User: What surface does this 91-residue minibinder cover on its target, a bacterial helix-turn-helix type 11 domain-containing protein?

Target: MQKIFMTAKEVQDFLEVSKTTAYQLINEMNQELTKLGYRVQRGKVNRQYFIEKYCYGNEVRKEV

Starting binder: SYSRIELLEAQLTKVEDLLARAEALRGGRRPPPPRPTIDVVPPELARRLGRRIRRATSRAQLAKLERVARGMIRDMRDVLAQRRAEAAAAQ

The two are predicted to dock like this:
């Protein structure tokens, strides 16, 4: 069974970012998750939310 | 256009092919051609992983990228399984 939360090290490895940047991104994602009513854990992020944010195109682009 | 399941299946195929590429390069072999997928905007993870593999200069770097890719594949497969179960329950 896979862990529900991603660690900062996993985020750092997946995105190729510094440890500091990984914690900044985790904090930003957790601020969003808190607004949506999800439980968060400091210094970690919901794994499914992370995968869906970076894999599904929550990056909808509008072109002219 | 494409469902969320179809989009994630295509992204998973792209990451799987990147893993095969890293494995071939680490083994000193010619990487296989990528499998065709539906046209989707590549996910940030696959785009970054591909760039890292192209820039890798050592077997150790490639071995790390294989481990990262395997983690991505595991997580993406888990999300797919959950989404497929949700779709089946909605029938």
């Amino acid at each position: 069974m896979q862990k529900i939360f991603m660690t900062a090290k996993e985020v750092q490895d997946f995105l190729e970012v510094s440890k500091t940047t990984a914690y900044q991104l985790i904090n930003e994602m957790n601020q969003e998750l808190t607004k949506l009513g999800y439980r968060v854990q400091r210094g970690k992020v919901n794994r499914q939310y992370f995968i869906e944010k970076y894999c599904y195109g929550n990056e909808v682009r509008k072109e002219v | 256009s494409y469902s969320r399941i179809e989009l994630l299946e295509a992204q998973l195929t792209k990451v799987e092919d990147l893993l095969a590429r890293a494995e071939a390069l680490r083994g000193g072999r010619r990487p296989p051609p990528p499998r065709p997928t539906i046209d989707v905007v590549p996910p940030e993870l696959a785009r970054r992983l591909g760039r890292r593999i192209r820039r890798a200069t050592s077997r150790a770097q490639l071995a790390k990228l294989e481990r990262v890719a395997r983690g991505m594949i595991r997580d993406m497969r888990d999300v797919l399984a959950q989404r497929r179960a949700e779709a089946a329950a909605a029938q």

Reply: It covers a hydrophobic patch formed by the target's Phe14, Phe50, Ile51, Tyr54, Cys55 and Tyr56, bordered by charged Asp13, Glu16, Arg47 and Glu52. All structures and outcomes here are computed, with nothing measured in a lab. Each candidate is compared with its parent, the best design so far.

User: Met72, in the binder's third helix, rests against target Phe14. What is the net effect of Met72→Tyr?

Reply: A large net loss in predicted binding, with no reliable placement on the target. A rigid ring may not fit where flexible methionine does.

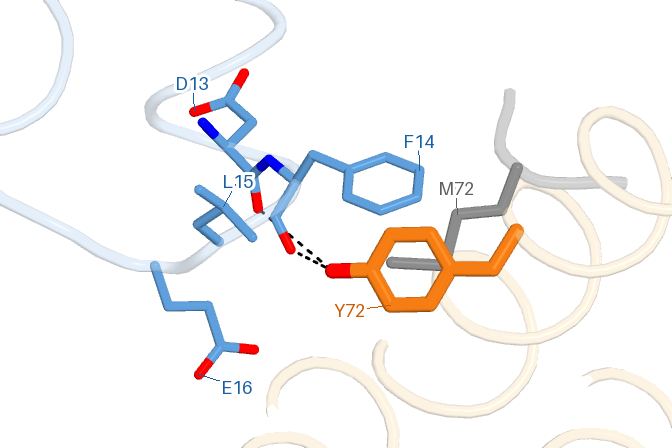
Met72→Tyr, with the old side chain gray, the new one orange, and target residues including Phe14 blue. The close-ups each come from a single predicted structure, whose polar contacts are dashed; the text counts only contacts that most of the models share.

User: Arg52, in the binder's second helix, forms a salt bridge with target Glu16 and hydrogen-bonds to the backbone of target Asp13. Tell me plainly whether Arg52→Gln helps or harms.

Reply: It harms predicted binding and leaves the pose uncertain. Shorter, neutral glutamine probably cannot reproduce that pair of interactions.

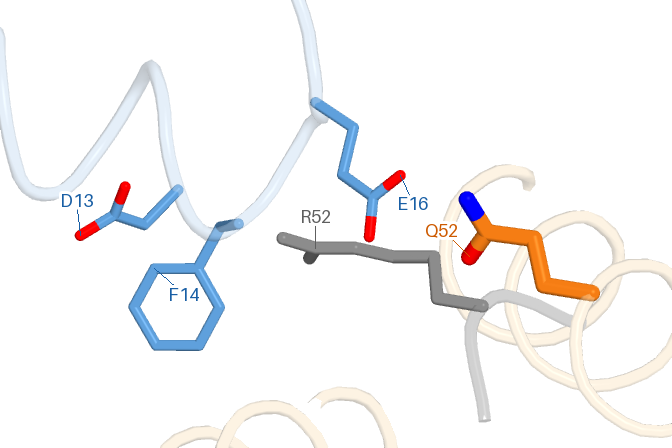
Arg52→Gln beside target Asp13, Phe14 and Glu16.

User: Binder Gly71, in the third helix, only grazes target Phe14. Any penalty from Gly71→Phe?

Reply: Yes, a heavy predicted penalty, and no dependable complex emerges. The helix likely passes too close to the target to admit a ring.

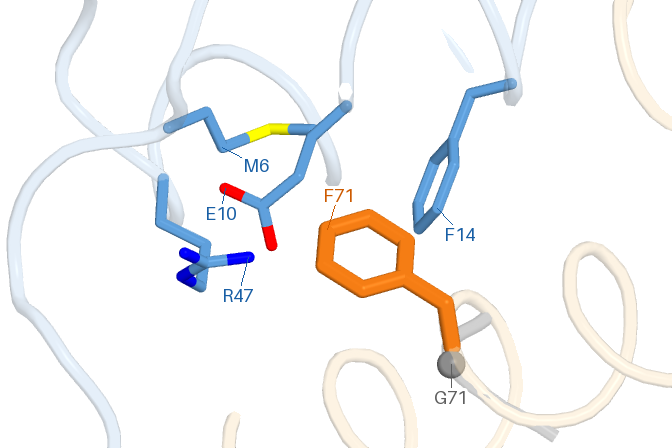
Gly71→Phe laid onto the parent's pose, with target Met6, Glu10, Phe14 and Arg47.

User: Binder Glu44, in the second helix, touches target Tyr54, and binder Met72 meets target Phe14. Does Glu44→Arg/Met72→Val bring stronger binding than the parent's?

Reply: No, modelled binding weakens sharply, and the new contacts are uncertain. Valine may fall short of target Phe14, or arginine may be unsuitable, but their effects cannot be separated.

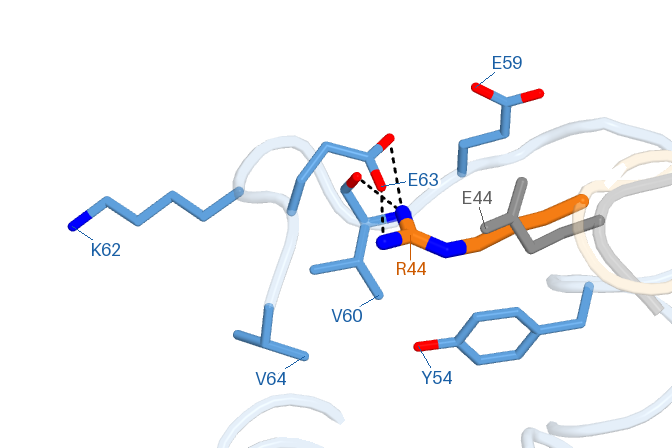
Glu44→Arg with target residues including Tyr54, Glu59 and Lys62.

User: Asp75, in the binder's third helix, pairs with the target's Arg47, touches its Ile51 and hydrogen-bonds to its Gln2. Does Asp75→Trp push affinity up or down?

Reply: Far down, in the prediction, with no trustworthy pose. Tryptophan cannot form the salt bridge and probably crowds the site too.

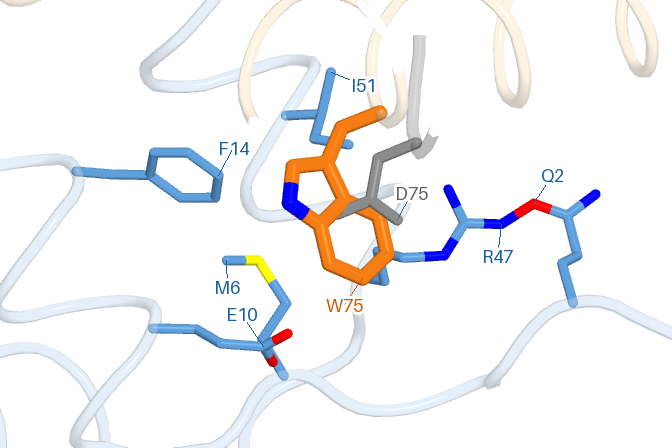
Asp75→Trp among target Gln2, Phe14, Arg47 and Ile51.

User: Binder Glu44 lies against target Tyr54, while Arg74, in the binder's third helix, brushes target Gln2. What's the outcome of Glu44→Arg/Arg74→Gln?

Reply: A large reduction in predicted binding, with the placement unresolved. Both candidates containing Glu44→Arg fare badly, which casts suspicion on it, although neither tests it alone.

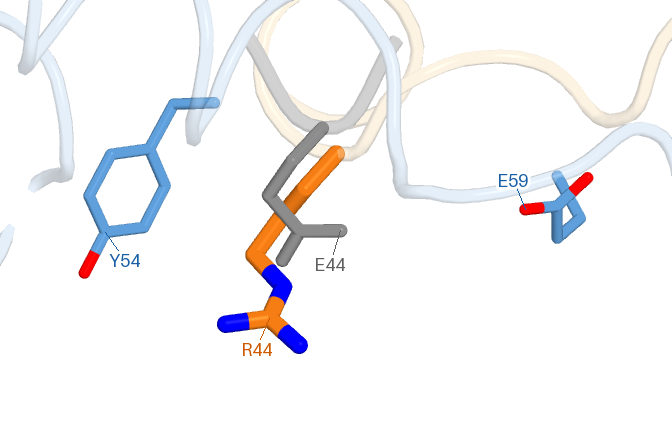
Glu44→Arg with target Tyr54 and Glu59.

User: Binder Asp78, also in the third helix, has only marginal contact with target Gln2. What is the net effect of Asp78→Ser?

Reply: A net gain in predicted binding, so this candidate becomes the parent. Serine's contact with target Gln2 is just as faint, so the contacts do not explain the gain.

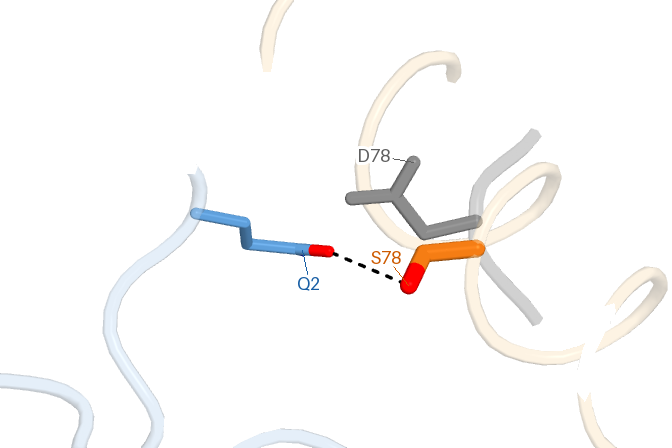
Asp78→Ser near target Gln2.

User: Binder Arg52 still holds the target's Glu16 and Asp13 backbone. Does Arg52→Tyr help or harm?

Reply: It greatly harms computed binding, and no clear pose results. Tyrosine, like glutamine, can hydrogen-bond but has no positive charge, suggesting that this acidic edge favors arginine's charge and reach.

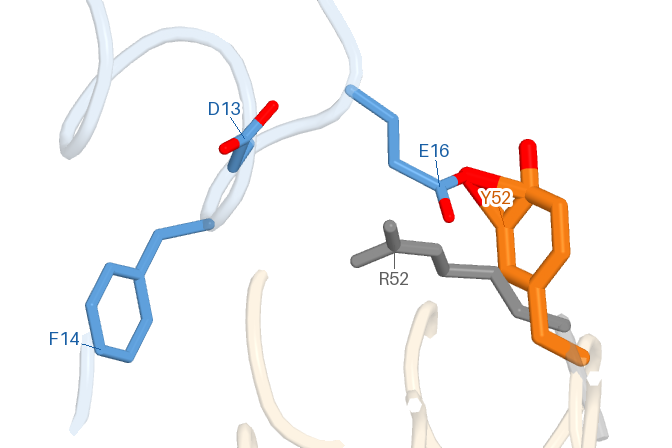
Arg52→Tyr beside target Asp13, Phe14 and Glu16.

User: Leu45, in the binder's second helix, nestles among target Phe14, Phe50 and Tyr54. Val68, in its third, touches target Asp13 and Phe14. Any penalty from Leu45→Met/Val68→Trp?

Reply: Yes, a severe predicted penalty, with no reliable contacts to inspect. Tryptophan may be too bulky, or methionine may fit the aromatic cluster less well than leucine. Either or both could be responsible.

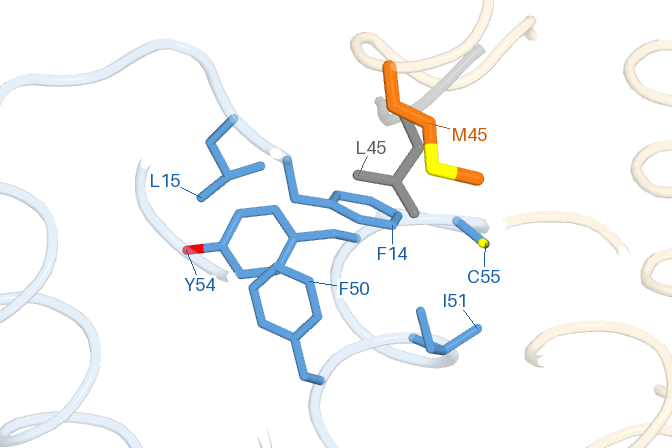
Leu45→Met amid target Phe14, Phe50, Tyr54 and Cys55.

User: Binder Gly71 still scarcely reaches target Phe14. Does Gly71→Ala bring stronger binding?

Reply: Yes, stronger binding is predicted, and the replacement joins Asp78→Ser in the parent. Alanine sits against target Phe14, its methyl probably filling a gap too small for phenylalanine. It also favors a helix more than glycine does. Elsewhere, binder Gln11, Pro43 and Met76 gain contacts with target Tyr56 while binder Arg4 loses its own, and binder Glu44 loses a backbone hydrogen bond to target Tyr54.

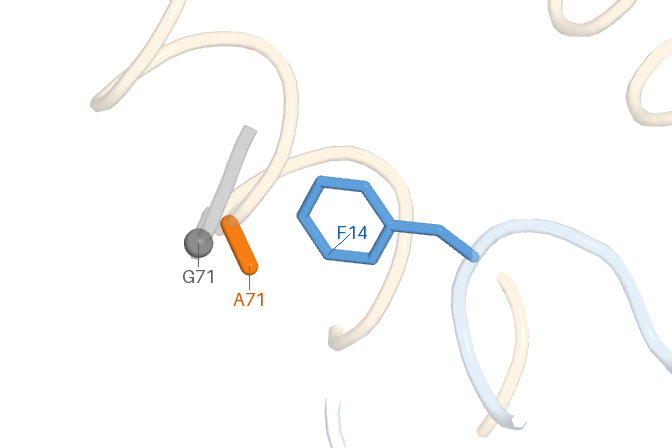
Gly71→Ala next to target Phe14.

User: Arg83, in the binder's third helix, forms a salt bridge with target Glu52. Does Arg83→Ser push affinity up or down?

Reply: Neither direction, it seems from the prediction, so the parent stays. Serine hardly reaches target Glu52. Binder Lys64 gains a salt bridge with target Asp13, and contacts around target Tyr56 reshuffle. The bridge from position 83 appears dispensable.

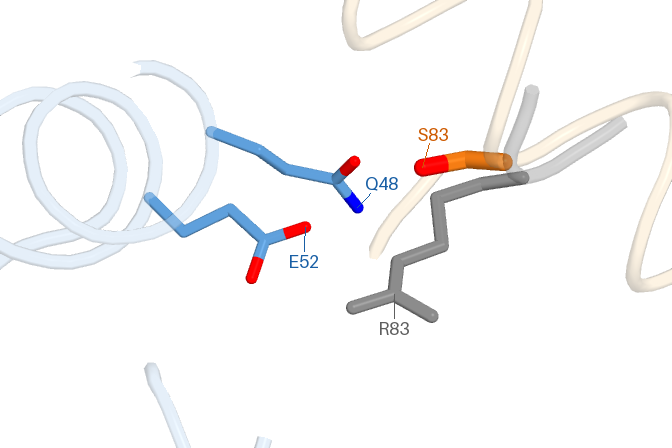
Arg83→Ser near target Gln48 and Glu52.

User: Binder Val68 touches target Asp13 and Phe14, and binder Arg83 pairs with target Glu52. What's the outcome of Val68→Leu/Arg83→Ile?

Reply: A reduction in predicted binding. Leucine keeps only target Phe14, and isoleucine skims target Gln48 and Glu52. Contacts appear with target Gly57 and Arg61, but binder Arg52 loses its hydrogen bond to target Asp13, and binder Arg55 its bridge to target Glu16. Since position 83 tolerates serine, the larger side chain at 68 may be displacing the acidic edge, though that replacement is not isolated.

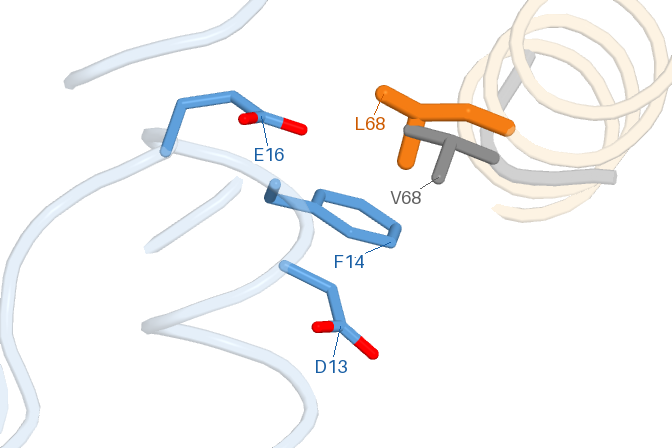
Val68→Leu beside target Asp13, Phe14 and Glu16.

User: Binder Asp75 retains its bridge to target Arg47 and its contact with target Ile51. What is the net effect of Asp75→Ile?

Reply: A large net loss in modelled binding, with no settled pose. Isoleucine is much smaller than tryptophan yet also fares badly, so the missing negative charge is the likely common cause.

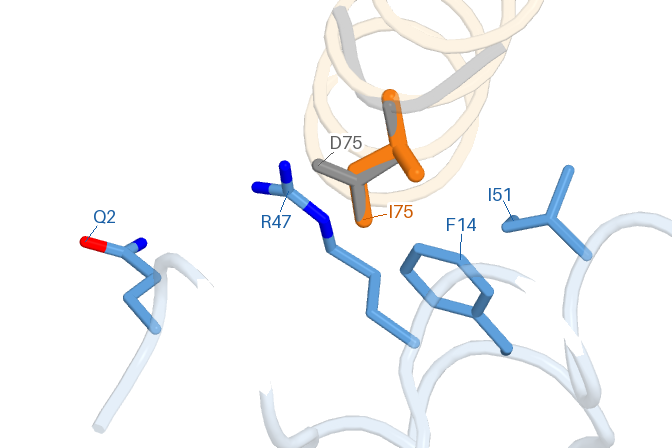
Asp75→Ile among target Gln2, Phe14, Arg47 and Ile51.

User: Pro43, in the loop before the binder's second helix, leans on target Cys55 and Tyr56, while binder Arg83 bridges to target Glu52. Does Pro43→Gly/Arg83→Leu help or harm?

Reply: It helps predicted binding, and both replacements enter the parent. Glycine only brushes target residues 54 to 57, and leucine grazes target Gln48, Glu52 and Tyr56. In the binder's first helix, Leu7 now meets target Tyr56, Leu8 meets target Cys55, and Gln11 shifts from that tyrosine to the cysteine, which binder Met76 releases. The gain may come from this repacking, but neither replacement can be credited alone.

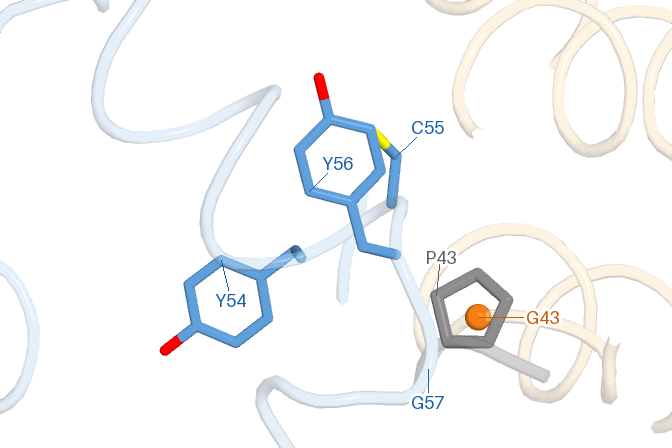
Pro43→Gly alongside target Tyr54, Cys55, Tyr56 and Gly57.

User: Val79, in the binder's third helix, contacts target Gln48, Ile51 and Glu52. Any penalty from Val79→Met?

Reply: None predicted, and no bonus either, so valine stays. Methionine keeps target Ile51 and Glu52 but not Gln48, and binder Leu8 loses target Cys55. The site seems to accept a longer hydrophobic side chain without rewarding it.

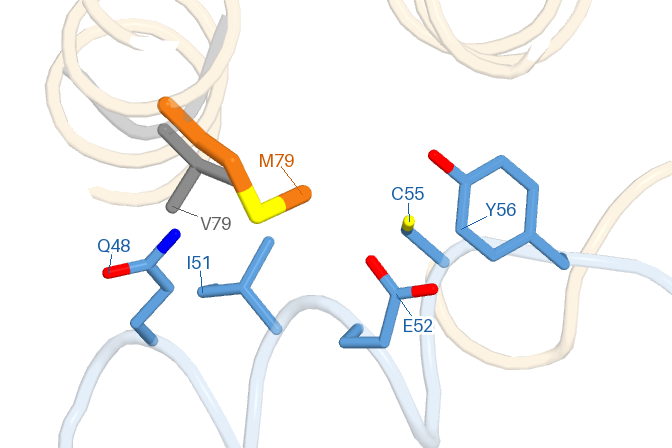
Val79→Met with target residues including Gln48, Ile51 and Glu52.

User: Binder Leu7 touches target Tyr56, and Arg55, in the binder's second helix, pairs with target Glu16. Does Leu7→Phe/Arg55→Lys bring stronger binding?

Reply: No, predicted binding roughly matches that of the parent, which is kept. Phenylalanine still meets target Tyr56, while lysine finds no steady partner. Binder Arg4 gains target Tyr56, and target Cys55 trades binder Leu45 for Met76. The lost bridge may matter little, or the other changes may offset it.

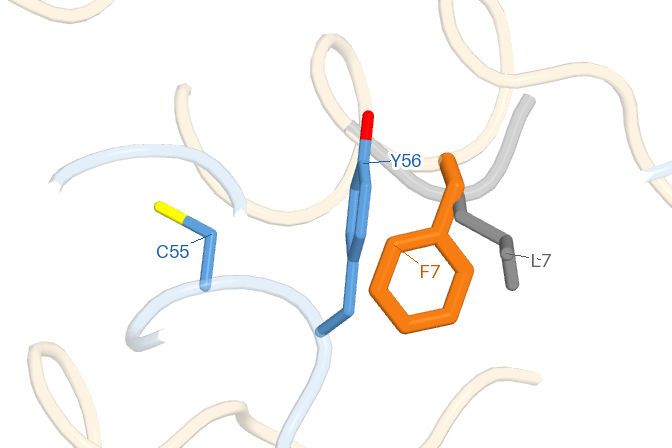
Leu7→Phe near target Cys55 and Tyr56.

User: In this parent, binder Glu44 lies against target Tyr54, and their backbones share a hydrogen bond. Does Glu44→Gln push affinity up or down?

Reply: Neither, by the prediction, and the parent is unchanged. Glutamine preserves both interactions, suggesting that they need no negative charge.

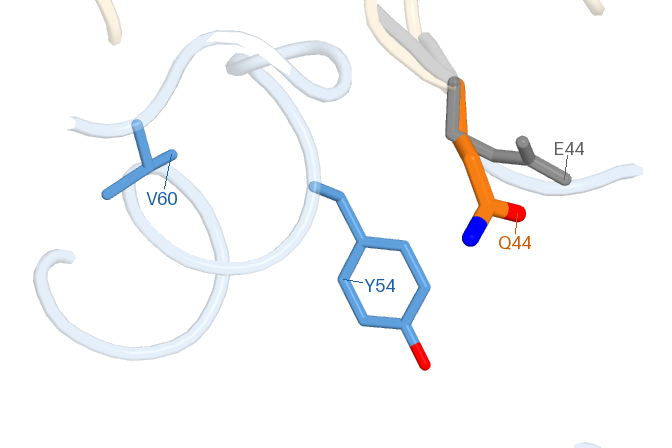
Glu44→Gln with target Tyr54 and Val60.

User: Given those same contacts between binder Glu44 and target Tyr54, what's the outcome of Glu44→Asp?

Reply: No meaningful shift in expected binding, so glutamate stays. Aspartate keeps both interactions, though binder Leu45 loses target Cys55. A shorter side chain probably serves because the hydrogen bond belongs to the backbone.

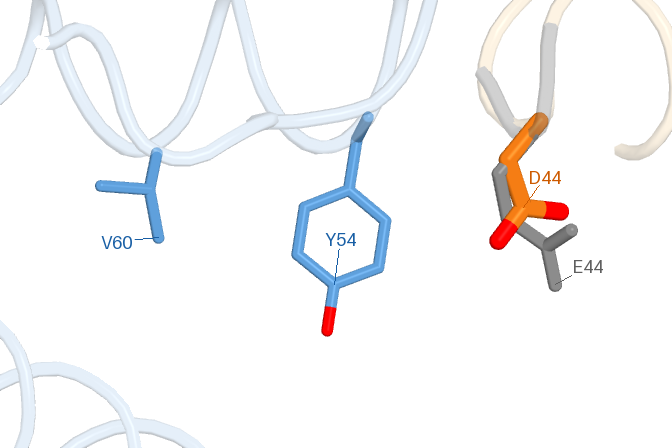
Glu44→Asp with target Tyr54 and Val60.

User: Which design is best overall?

Reply: The one carrying Pro43→Gly/Gly71→Ala/Asp78→Ser/Arg83→Leu. Its predicted binding is far better than the starting design's, and its interface is modelled with confidence.

Final binder: SYSRIELLEAQLTKVEDLLARAEALRGGRRPPPPRPTIDVVPGELARRLGRRIRRATSRAQLAKLERVARAMIRDMRSVLAQLRAEAAAAQ

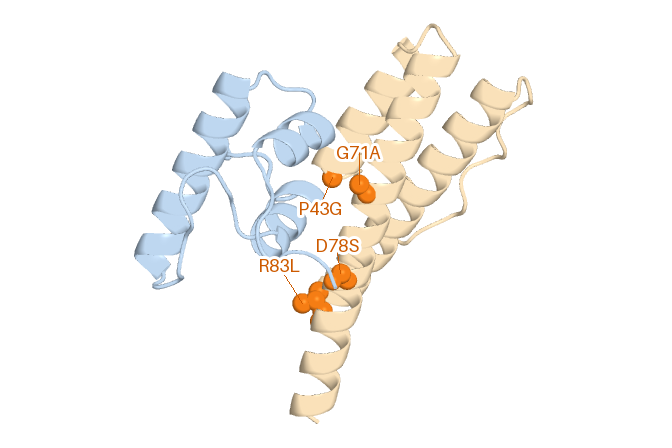
The whole final complex, with the target pale blue, the binder pale orange, and side chains that differ from the start as orange spheres.

User: What does this target want from a binder?

Reply: The predictions favor closely fitted, nonaromatic hydrophobic side chains around target Phe14, supplied by binder Leu45, Val68, Ala71 and Met72. Position 71 shows how fine the fit is: a methyl helps, while a ring is very costly. At the edges they favor complementary charges, with binder Arg52 facing target Asp13 and Glu16, and binder Asp75 facing target Arg47.

Other binder positions allow more choice. Position 44 accepts glutamate, glutamine or aspartate, 79 accepts valine or methionine, and 83 needs no salt bridge. Ser78 and the Gly43/Leu83 pair are favored despite little direct contact, so the fringe of the interface deserves attention too.

The predictions argue against rings at binder positions 71 and 72 and against removing the charge at 52 or 75. Less certainly, since the evidence comes from paired replacements, they also discourage enlarging Val68 or placing arginine at 44.